# Reading an antibody's interface with a HicA family toxin

The starting design was an antibody Fv modelled against a HicA family toxin from a type II toxin-antitoxin system of Collinsella.

Target sequence: MPLSYQELIEEIFAHGGTFVRHGRSHDQYASASGEPIWVPRHRGDAPKGLERKVFKQLRLGEQGLRRVK

Starting design: VH: EVQLVQSGAEVKKPGESLKISCKGSGYSSTRSWIGWVRQMPGKGLEWMGIIYLSYGTKRYSPSFQGQVTISADKSITTAYLQWSSLKASDTAMYYCARVYVTRGIDYWGQGTLVTVSS VL: DIVMTQTPLSSPVTLGQPASISCRSSQSLYGVDNINRLSWLQQRPGQPPRLLIYDASTRASGVPDRFSGSGAGTDFTLKISRVEAEDVGVYYCMQYIQIPFTFGGGTKVEIK

Backbone model:
Amino acid sequence: MPLSYQELIEEIFAHGGTFVRHGRSHDQYASASGEPIWVPRHRGDAPKGLERKVFKQLRLGEQGLRRVK
Amino acid sequence: EVQLVQSGAEVKKPGESLKISCKGSGYSSTRSWIGWVRQMPGKGLEWMGIIYLSYGTKRYSPSFQGQVTISADKSITTAYLQWSSLKASDTAMYYCARVYVTRGIDYWGQGTLVTVSS
Amino acid sequence: DIVMTQTPLSSPVTLGQPASISCRSSQSLYGVDNINRLSWLQQRPGQPPRLLIYDASTRASGVPDRFSGSGAGTDFTLKISRVEAEDVGVYYCMQYIQIPFTFGGGTKVEIK
């Protein structure tokens, strides 16, 4: 099942991310390491490309810490 | 049909350990948080912390950091709140709640009364 | 942490009359898509809290239309257009714009 935009934002927070600010057409979040993550303000399912991009950015922040055991 | 069912009331002495539970039913998703809220007798609501069921990521309110342990077993949609050494000041009602950081709280458990007295 | 201040502390109301509860936040609760991340909760005597209003003005499922929420930014209001006996309890506002979530101190609605 594809993630909704809302579920994608929940995943950002679950990996230590934070909300930063509203942009013009996108909202800015930050990963745990401080990398900016931009999410379009839309409803429904997030495109697979966006999902892959965001998860890639999140792994830079937290992946190893959570998967050790 | 979504329900959060908490473990039963506890009567304890200072210094004892305790682990209470909150089991979700009517949904199977682990993409939500379970939060814990304290209500001391005659007082308001206090946010204690949340846990993301899928990964076990925890975020505590500062005043509760180091005072309690929040944990989860995602295979049974259950969160736990745990004290290693109870104090009389821990006497309170403890609620769990299903939480989305983008939507707030949508369901509450029935509460678990914890009484700690000598 | 965002401080939530509720007024009044107690609201005695005659049956059938309106009640109005205010909530003020120390920071803006304005979120994505112009949505204010503010909930109103009702706690009847001896019961857990329940969600009444979310996103400042949207009624939760099963909540009667005599309950309405309004406001934006830092100032919010819950109104009960005609108080019924079942509306007795304590009402809390809660912000969910940032973690940790924080609650107002509560407003007791009672029948006089």
């Amino acid at each position: 099942m594809p993630l909704s935009y809302q579920e994608l934002i929940e995943e950002i927070f679950a990996h230590g991310g934070t909300f930063v600010r509203h942009g013009r057409s996108h909202d800015q979040y930050a990963s745990a390491s401080g990398e900016p993550i931009w999410v379009p303000r839309h409803r429904g399912d997030a495109p697979k490309g966006l999902e892959r991009k965001v998860f890639k950015q999140l792994r830079l922040g937290e992946q190893g810490l959570r998967r050790v055991k | 049909e979504v329900q959060l069912v908490q473990s039963g009331a506890e009567v304890k002495k200072p210094g004892e350990s305790l682990k209470i539970s909150c089991k979700g039913s009517g949904y199977s998703s682990t993409r939500s948080w379970i939060g814990w809220v304290r209500q001391m007798p005659g007082k308001g609501l206090e946010w204690m912390g949340i846990i993301y069921l899928s990964y076990g990521t925890k975020r505590y309110s500062p005043s509760f950091q180091g005072q309690v342990t929040i944990s989860a077993d995602k295979s049974i949609t259950t969160a736990y709140l745990q004290w290693s050494s109870l104090k009389a000041s821990d006497t309170a009602m403890y609620y769990c709640a299903r939480v989305y950081v983008t939507r707030g709280i949508d369901y509450w458990g029935q509460g678990t009364l914890v009484t700690v007295s000598s | 942490d965002i401080v939530m201040t509720q007024t009044p502390l107690s609201s005695p109301v005659t049956l059938g009359q309106p009640a109005s509860i205010s909530c003020r936040s120390s920071q803006s609760l304005y979120g994505v898509d112009n949505i204010n991340r503010l909930s109103w909760l009702q706690q009847r005597p001896g019961q857990p809290p329940r969600l009444l209003i979310y996103d400042a003005s949207t009624r939760a499922s099963g909540v009667p239309d005599r309950f309405s929420g309004s406001g934006a930014g830092t100032d919010f209001t819950l109104k009960i257009s005609r108080v019924e006996a079942e509306d007795v309890g304590v009402y809390y506002c809660m912000q969910y714009i940032q973690i940790p979530f924080t609650f107002g101190g509560g407003t007791k609605v009672e029948i006089k």

All structures and binding outcomes here are computational predictions, and none comes from an assay. Residues are numbered sequentially along each chain, not by an antibody scheme.

The heavy chain sat along a helix near the target's N-terminus. Heavy-chain Trp33, Tyr100, Val101 and Thr102 surrounded target Glu10, while heavy-chain Arg31, Tyr52 and Tyr55 engaged target Glu11. Light-chain Val32 lay against target His22, Asp27 and Arg41, and light-chain Ile99 against target Phe13.

## Tyrosines on the acidic helix

With heavy-chain Y52K, predicted affinity was far lower than for the starting design. In CDR-H2, Tyr52 had hydrogen-bonded to target Glu11 and rested against Ala14. Lysine might seem a natural partner for glutamate, but it lacks a rigid ring, and this design could not be placed reliably on the target.

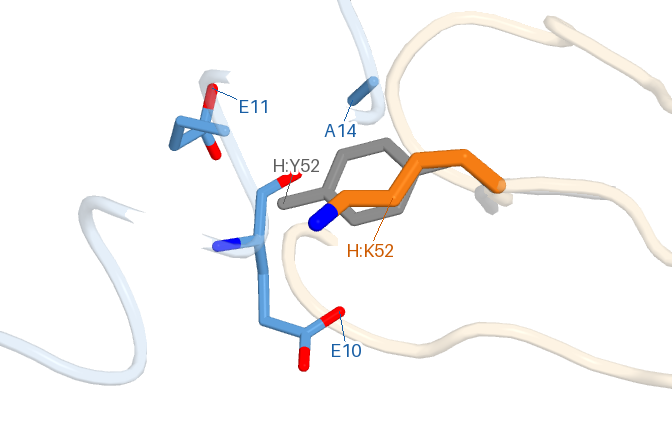
Heavy-chain Y52K is overlaid on the earlier pose, with the old side chain gray, the new one orange, and target Glu10, Glu11 and Ala14 blue. Throughout, dashed lines are the polar contacts of just the one model drawn; only those that persist from model to model count as bonds in the text.

Heavy-chain Y100N was expected to hurt binding. The CDR-H3 tyrosine had lain against target Glu10, offering a broader surface than asparagine could. The edited design had no dependable pose, so its contacts were unknown.

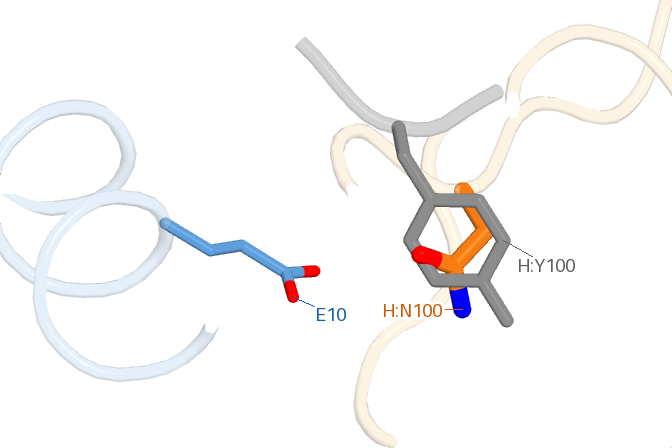
Heavy-chain Y100N is shown beside target Glu10.

## CDR-L1 and CDR-H3

Light-chain D33Q raised predicted affinity, giving the best design so far and the base for the next edits. In CDR-L1, Asp33 had only grazed target Arg41. Gln33 reached target Ile9 and hydrogen-bonded to the backbone of His42, while its own backbone bonded to Asp27. Light-chain Val32 shifted from target Asp27 and Arg41 toward Phe19. A longer, neutral side chain probably suited a site holding both a hydrophobic residue and an acid.

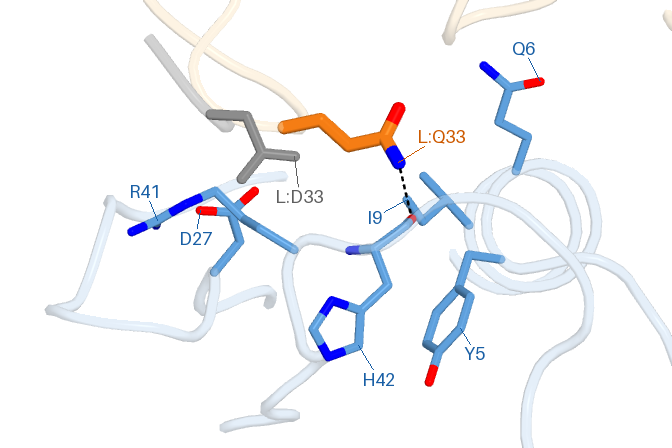
Light-chain D33Q is shown near target Ile9, Asp27, Arg41 and His42, with the old binder overlaid on the new pose.

Heavy-chain Y100T was expected to hurt binding badly. Threonine still touched target Glu10, as tyrosine had, so the contacts alone did not explain the loss.

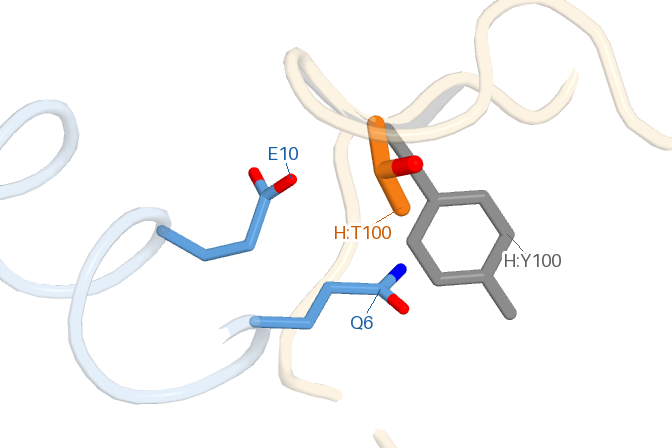
Heavy-chain Y100T is shown with target Gln6 and Glu10.

Heavy-chain T102K gave much lower predicted affinity. Thr102 had fitted against target Gln6 and Ile9, bonding to Glu10 through both backbone and side chain. No reliable pose emerged with lysine, which may have been a poor substitute for a short hydroxyl-bearing residue despite its complementary charge.

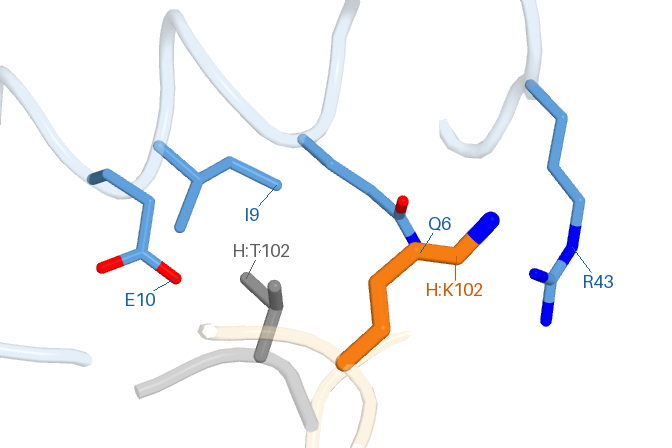
Heavy-chain T102K is overlaid on the earlier pose near target Gln6, Ile9, Glu10 and Arg43.

After light-chain Q33T, predicted affinity fell sharply. Glutamine had linked target Ile9, Asp27 and His42. The shorter, branched threonine perhaps could not span that site, although its binding geometry was too uncertain to tell.

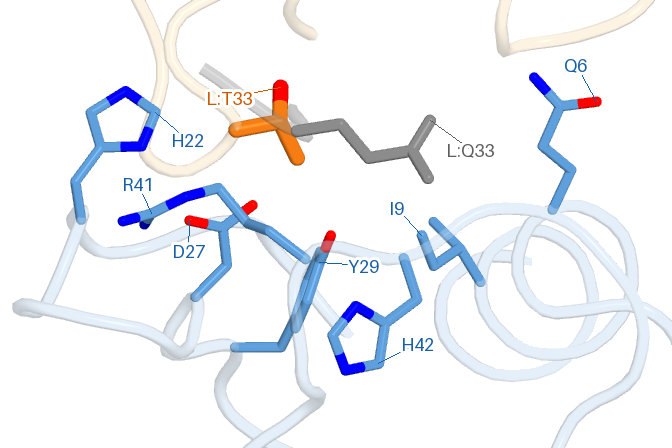
Light-chain Q33T is overlaid on the earlier pose near target Ile9, Asp27 and His42.

Heavy-chain Y100H was expected to hurt binding greatly. The design had no trustworthy placement to compare with tyrosine's contact at target Glu10. An aromatic ring alone was apparently not enough here.

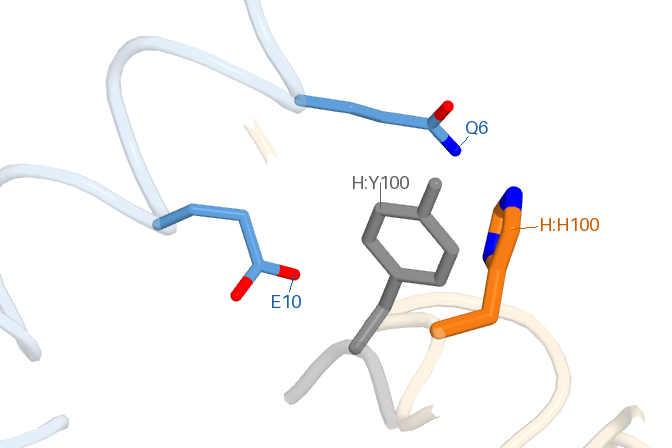
Heavy-chain Y100H is overlaid on the earlier pose beside target Gln6 and Glu10.

## Around target Glu10 and Glu11

Heavy-chain Y55H left predicted affinity about the same and was not kept. Tyr55 in CDR-H2 had hydrogen-bonded to target Glu11 and lain across Glu11, Ala14 and His15. Histidine preserved the hydrogen bond and the His15 contact, which may have been the parts that mattered most.

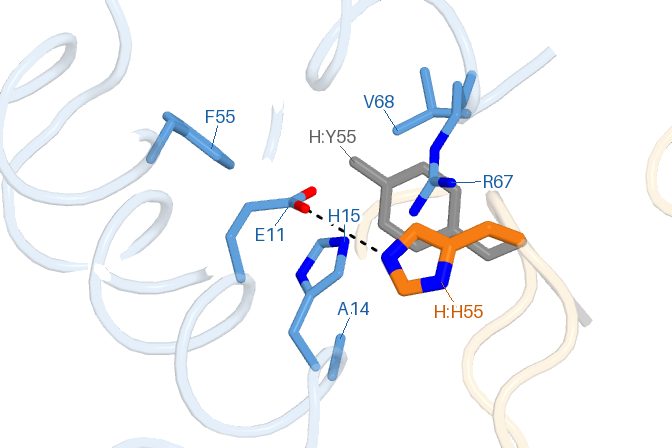
Heavy-chain Y55H is shown with target residues including Glu11, Ala14 and His15.

With heavy-chain Y100K, predicted affinity was lower. Lysine only skimmed target Glu10, forming no salt bridge to replace tyrosine's packing. Other contacts shifted too: light-chain Gln33 gained a hydrogen bond to target Gln6, while heavy-chain Arg31 left target Leu3.

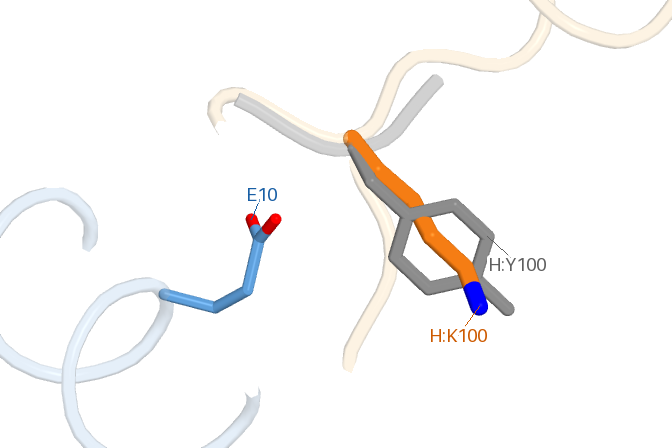
Heavy-chain Y100K is shown beside target Glu10.

Heavy-chain S54R was expected to help, and it joined light-chain D33Q in the best design so far. The CDR-H2 serine had made no consistent contact, and arginine merely brushed target Glu11. So faint a contact did not clearly account for the gain.

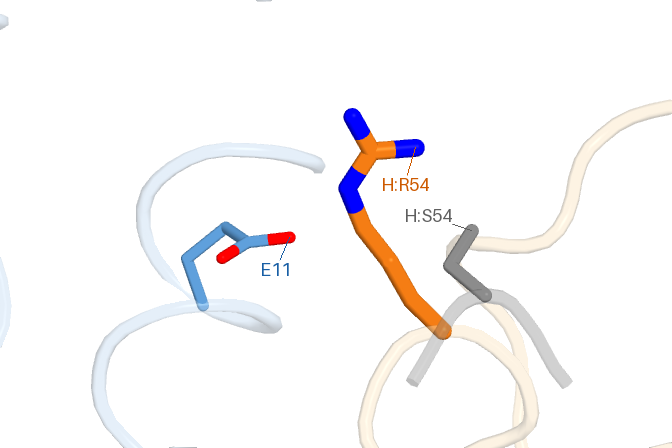
Heavy-chain S54R is shown beside target Glu11.

## The helix and its neighboring strands

Light-chain Q33A lowered predicted affinity. Alanine gave up the contact with target Ile9 and the hydrogen bonds to Asp27 and His42, making only glancing contact with the target loop from Arg41 to Arg43. Light-chain Val32 also lost target Phe13 and Phe19, although CDR-L3 picked them up. Glutamine's reach again seemed useful.

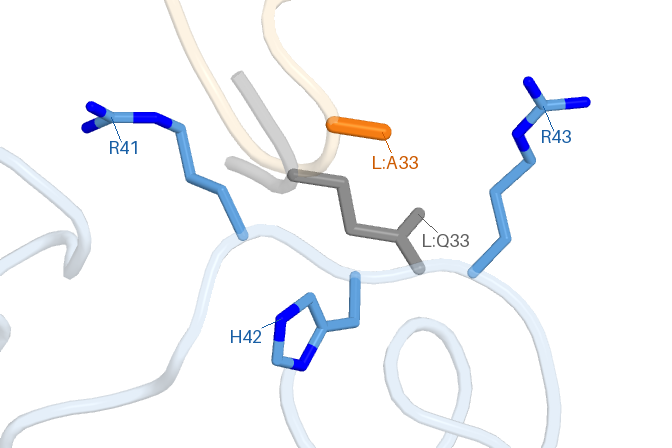
Light-chain Q33A is shown near target Arg41, His42 and Arg43, with the old binder overlaid on the new pose.

For heavy-chain Y55D, predicted affinity was far lower. Aspartate held none of tyrosine's contacts with target Glu11, Ala14 and His15, and a new salt bridge from heavy-chain Arg54 to target Glu11 did not compensate. Unlike tyrosine or histidine, a charged aspartate side chain cannot donate a hydrogen bond, and the glutamate probably repelled it.

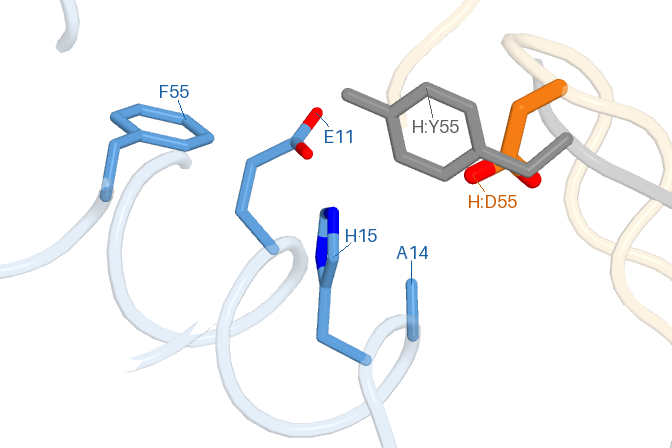
Heavy-chain Y55D is shown with target Glu11, Ala14, His15 and Phe55.

Light-chain Y30L was expected to hurt. The CDR-L1 tyrosine had leaned on target His22, which leucine scarcely reached. Light-chain Gln33 also lost its hold on target Ile9 and Asp27, suggesting that the ring helped position the loop.

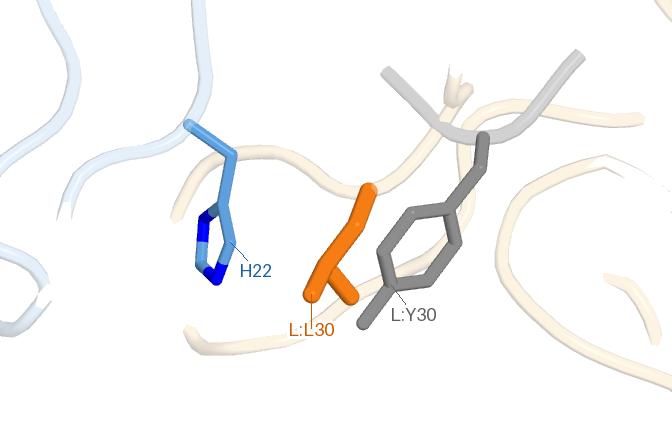
Light-chain Y30L is shown beside target His22.

Heavy-chain Y100I had lower predicted affinity than the best design so far. Isoleucine kept the contact with target Glu10, though light-chain packing around target Phe13 and Phe19 shifted. Together with the other replacements here, this suggested that tyrosine's size and shape mattered beyond simply touching the glutamate.

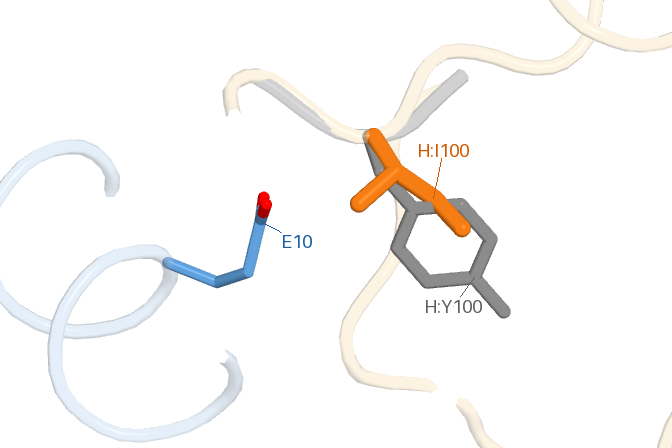
Heavy-chain Y100I is shown beside target Glu10.

Heavy-chain V101A was expected to hurt binding. Alanine retained the backbone hydrogen bond to target Glu10 and the contact with Phe13, but lost valine's packing against Glu10. Light-chain Val32 and Gln33 also came away from target Ile9, so valine's bulk may have supported the fit of both chains.

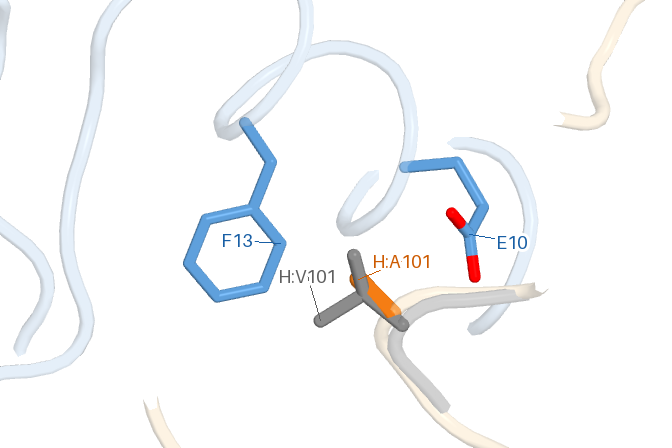
Heavy-chain V101A is shown with target Glu10 and Phe13.

With light-chain V32G, predicted affinity was far higher, and the edit was carried forward. Valine had pressed against target Ile9, Phe13 and Phe19, whereas glycine only lightly met Phe19, His22, Asp27 and Tyr29. Heavy-chain Thr57 lost its hydrogen bond to the backbone of target Ala14, and light-chain Asn34 left target His22. These losses did not explain the gain. Glycine may have relieved crowding or allowed CDR-L1 a more favorable backbone shape.

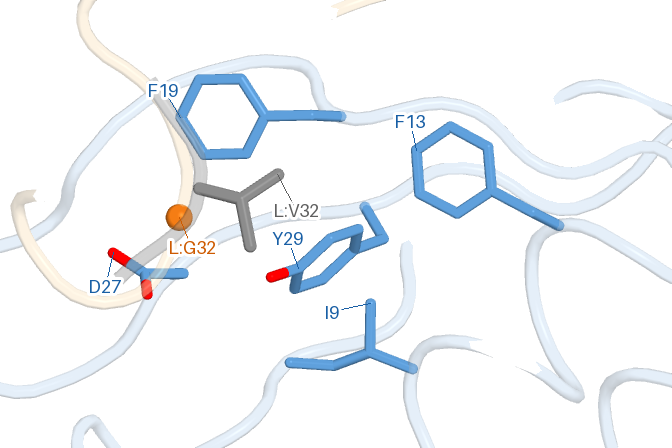
Light-chain V32G is shown with target Ile9, Phe13, Phe19, Asp27 and Tyr29.

## CDR-H2 and CDR-H3 along the helix

Heavy-chain R54Y made little difference to predicted affinity, so arginine stayed. Tyrosine had no lasting contact in place of arginine's faint one with target Glu11. That a neutral residue did about as well argued against charge as the reason for arginine's advantage over serine.

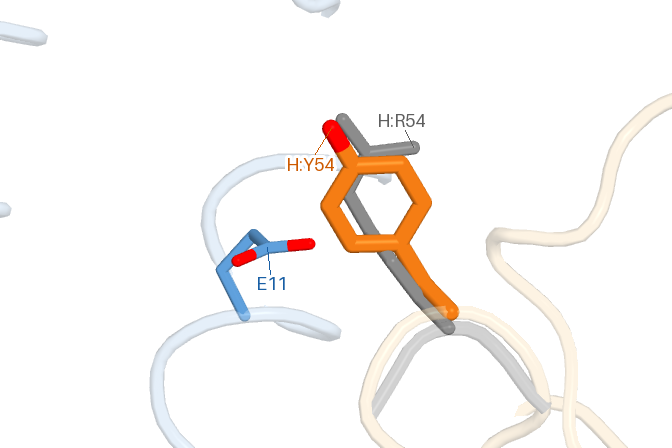
Heavy-chain R54Y is shown beside target Glu11.

Heavy-chain T102L lowered predicted affinity. Leucine preserved the contacts with target Gln6 and Ile9 and the backbone hydrogen bond to Glu10, but could not make threonine's side-chain bond to that glutamate. The missing hydroxyl was a likely cause, although light-chain Gln33 also lost contact with target Ile9.

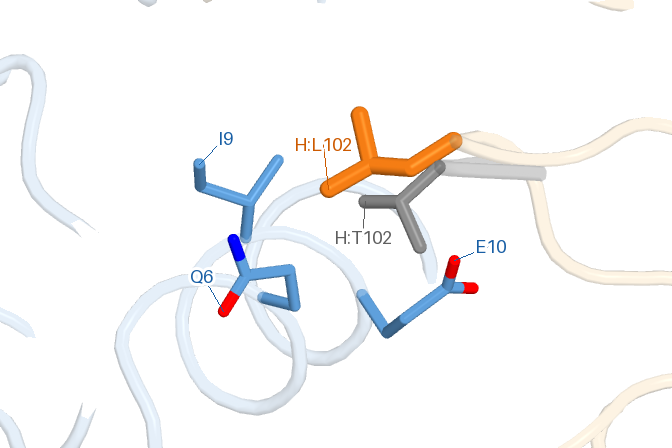
Heavy-chain T102L is shown with target Gln6, Ile9 and Glu10.

## The interface as a whole

The best design overall combined light-chain D33Q+V32G with heavy-chain S54R. Its predicted affinity was far higher than the starting design's, and its interface was modelled with confidence.

Final design: VH: EVQLVQSGAEVKKPGESLKISCKGSGYSSTRSWIGWVRQMPGKGLEWMGIIYLRYGTKRYSPSFQGQVTISADKSITTAYLQWSSLKASDTAMYYCARVYVTRGIDYWGQGTLVTVSS VL: DIVMTQTPLSSPVTLGQPASISCRSSQSLYGGQNINRLSWLQQRPGQPPRLLIYDASTRASGVPDRFSGSGAGTDFTLKISRVEAEDVGVYYCMQYIQIPFTFGGGTKVEIK

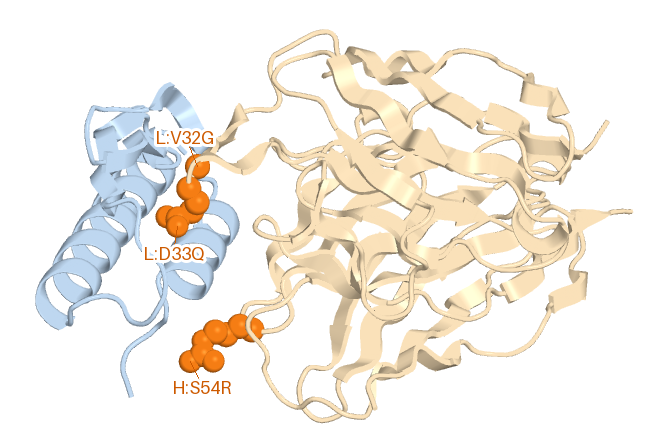
The whole final complex is shown with the target pale blue, the binder pale orange, and side chains that differ from the start as orange spheres.

The predictions favored a binder that surrounded target Glu10 and Glu11 with hydrogen-bond donors and close packing. At Glu10, that meant heavy-chain tyrosine at 100, valine's bulk at 101 and threonine's hydroxyl at 102, alongside the unedited Trp33. At Glu11, it meant heavy-chain Tyr52 and a hydrogen-bonding ring, tyrosine or histidine, at 55, alongside the salt bridge from the unedited Arg31. Heavy-chain position 54 accepted arginine or tyrosine with little direct contact.

On the light chain, the predictions favored Tyr30 against target His22, which also hydrogen-bonded to the backbone of light-chain Gly31. They preferred glycine at light-chain 32 and the long, neutral glutamine at 33, reaching target Ile9.

The edits to avoid, by these predictions, were lysine at heavy-chain 52, 100 or 102, an acid at heavy-chain 55, and shorter side chains at heavy-chain 101 or light-chain 33. Although the target helix was acidic, shape and well-placed hydrogen bonds appeared to count for more than added positive charge.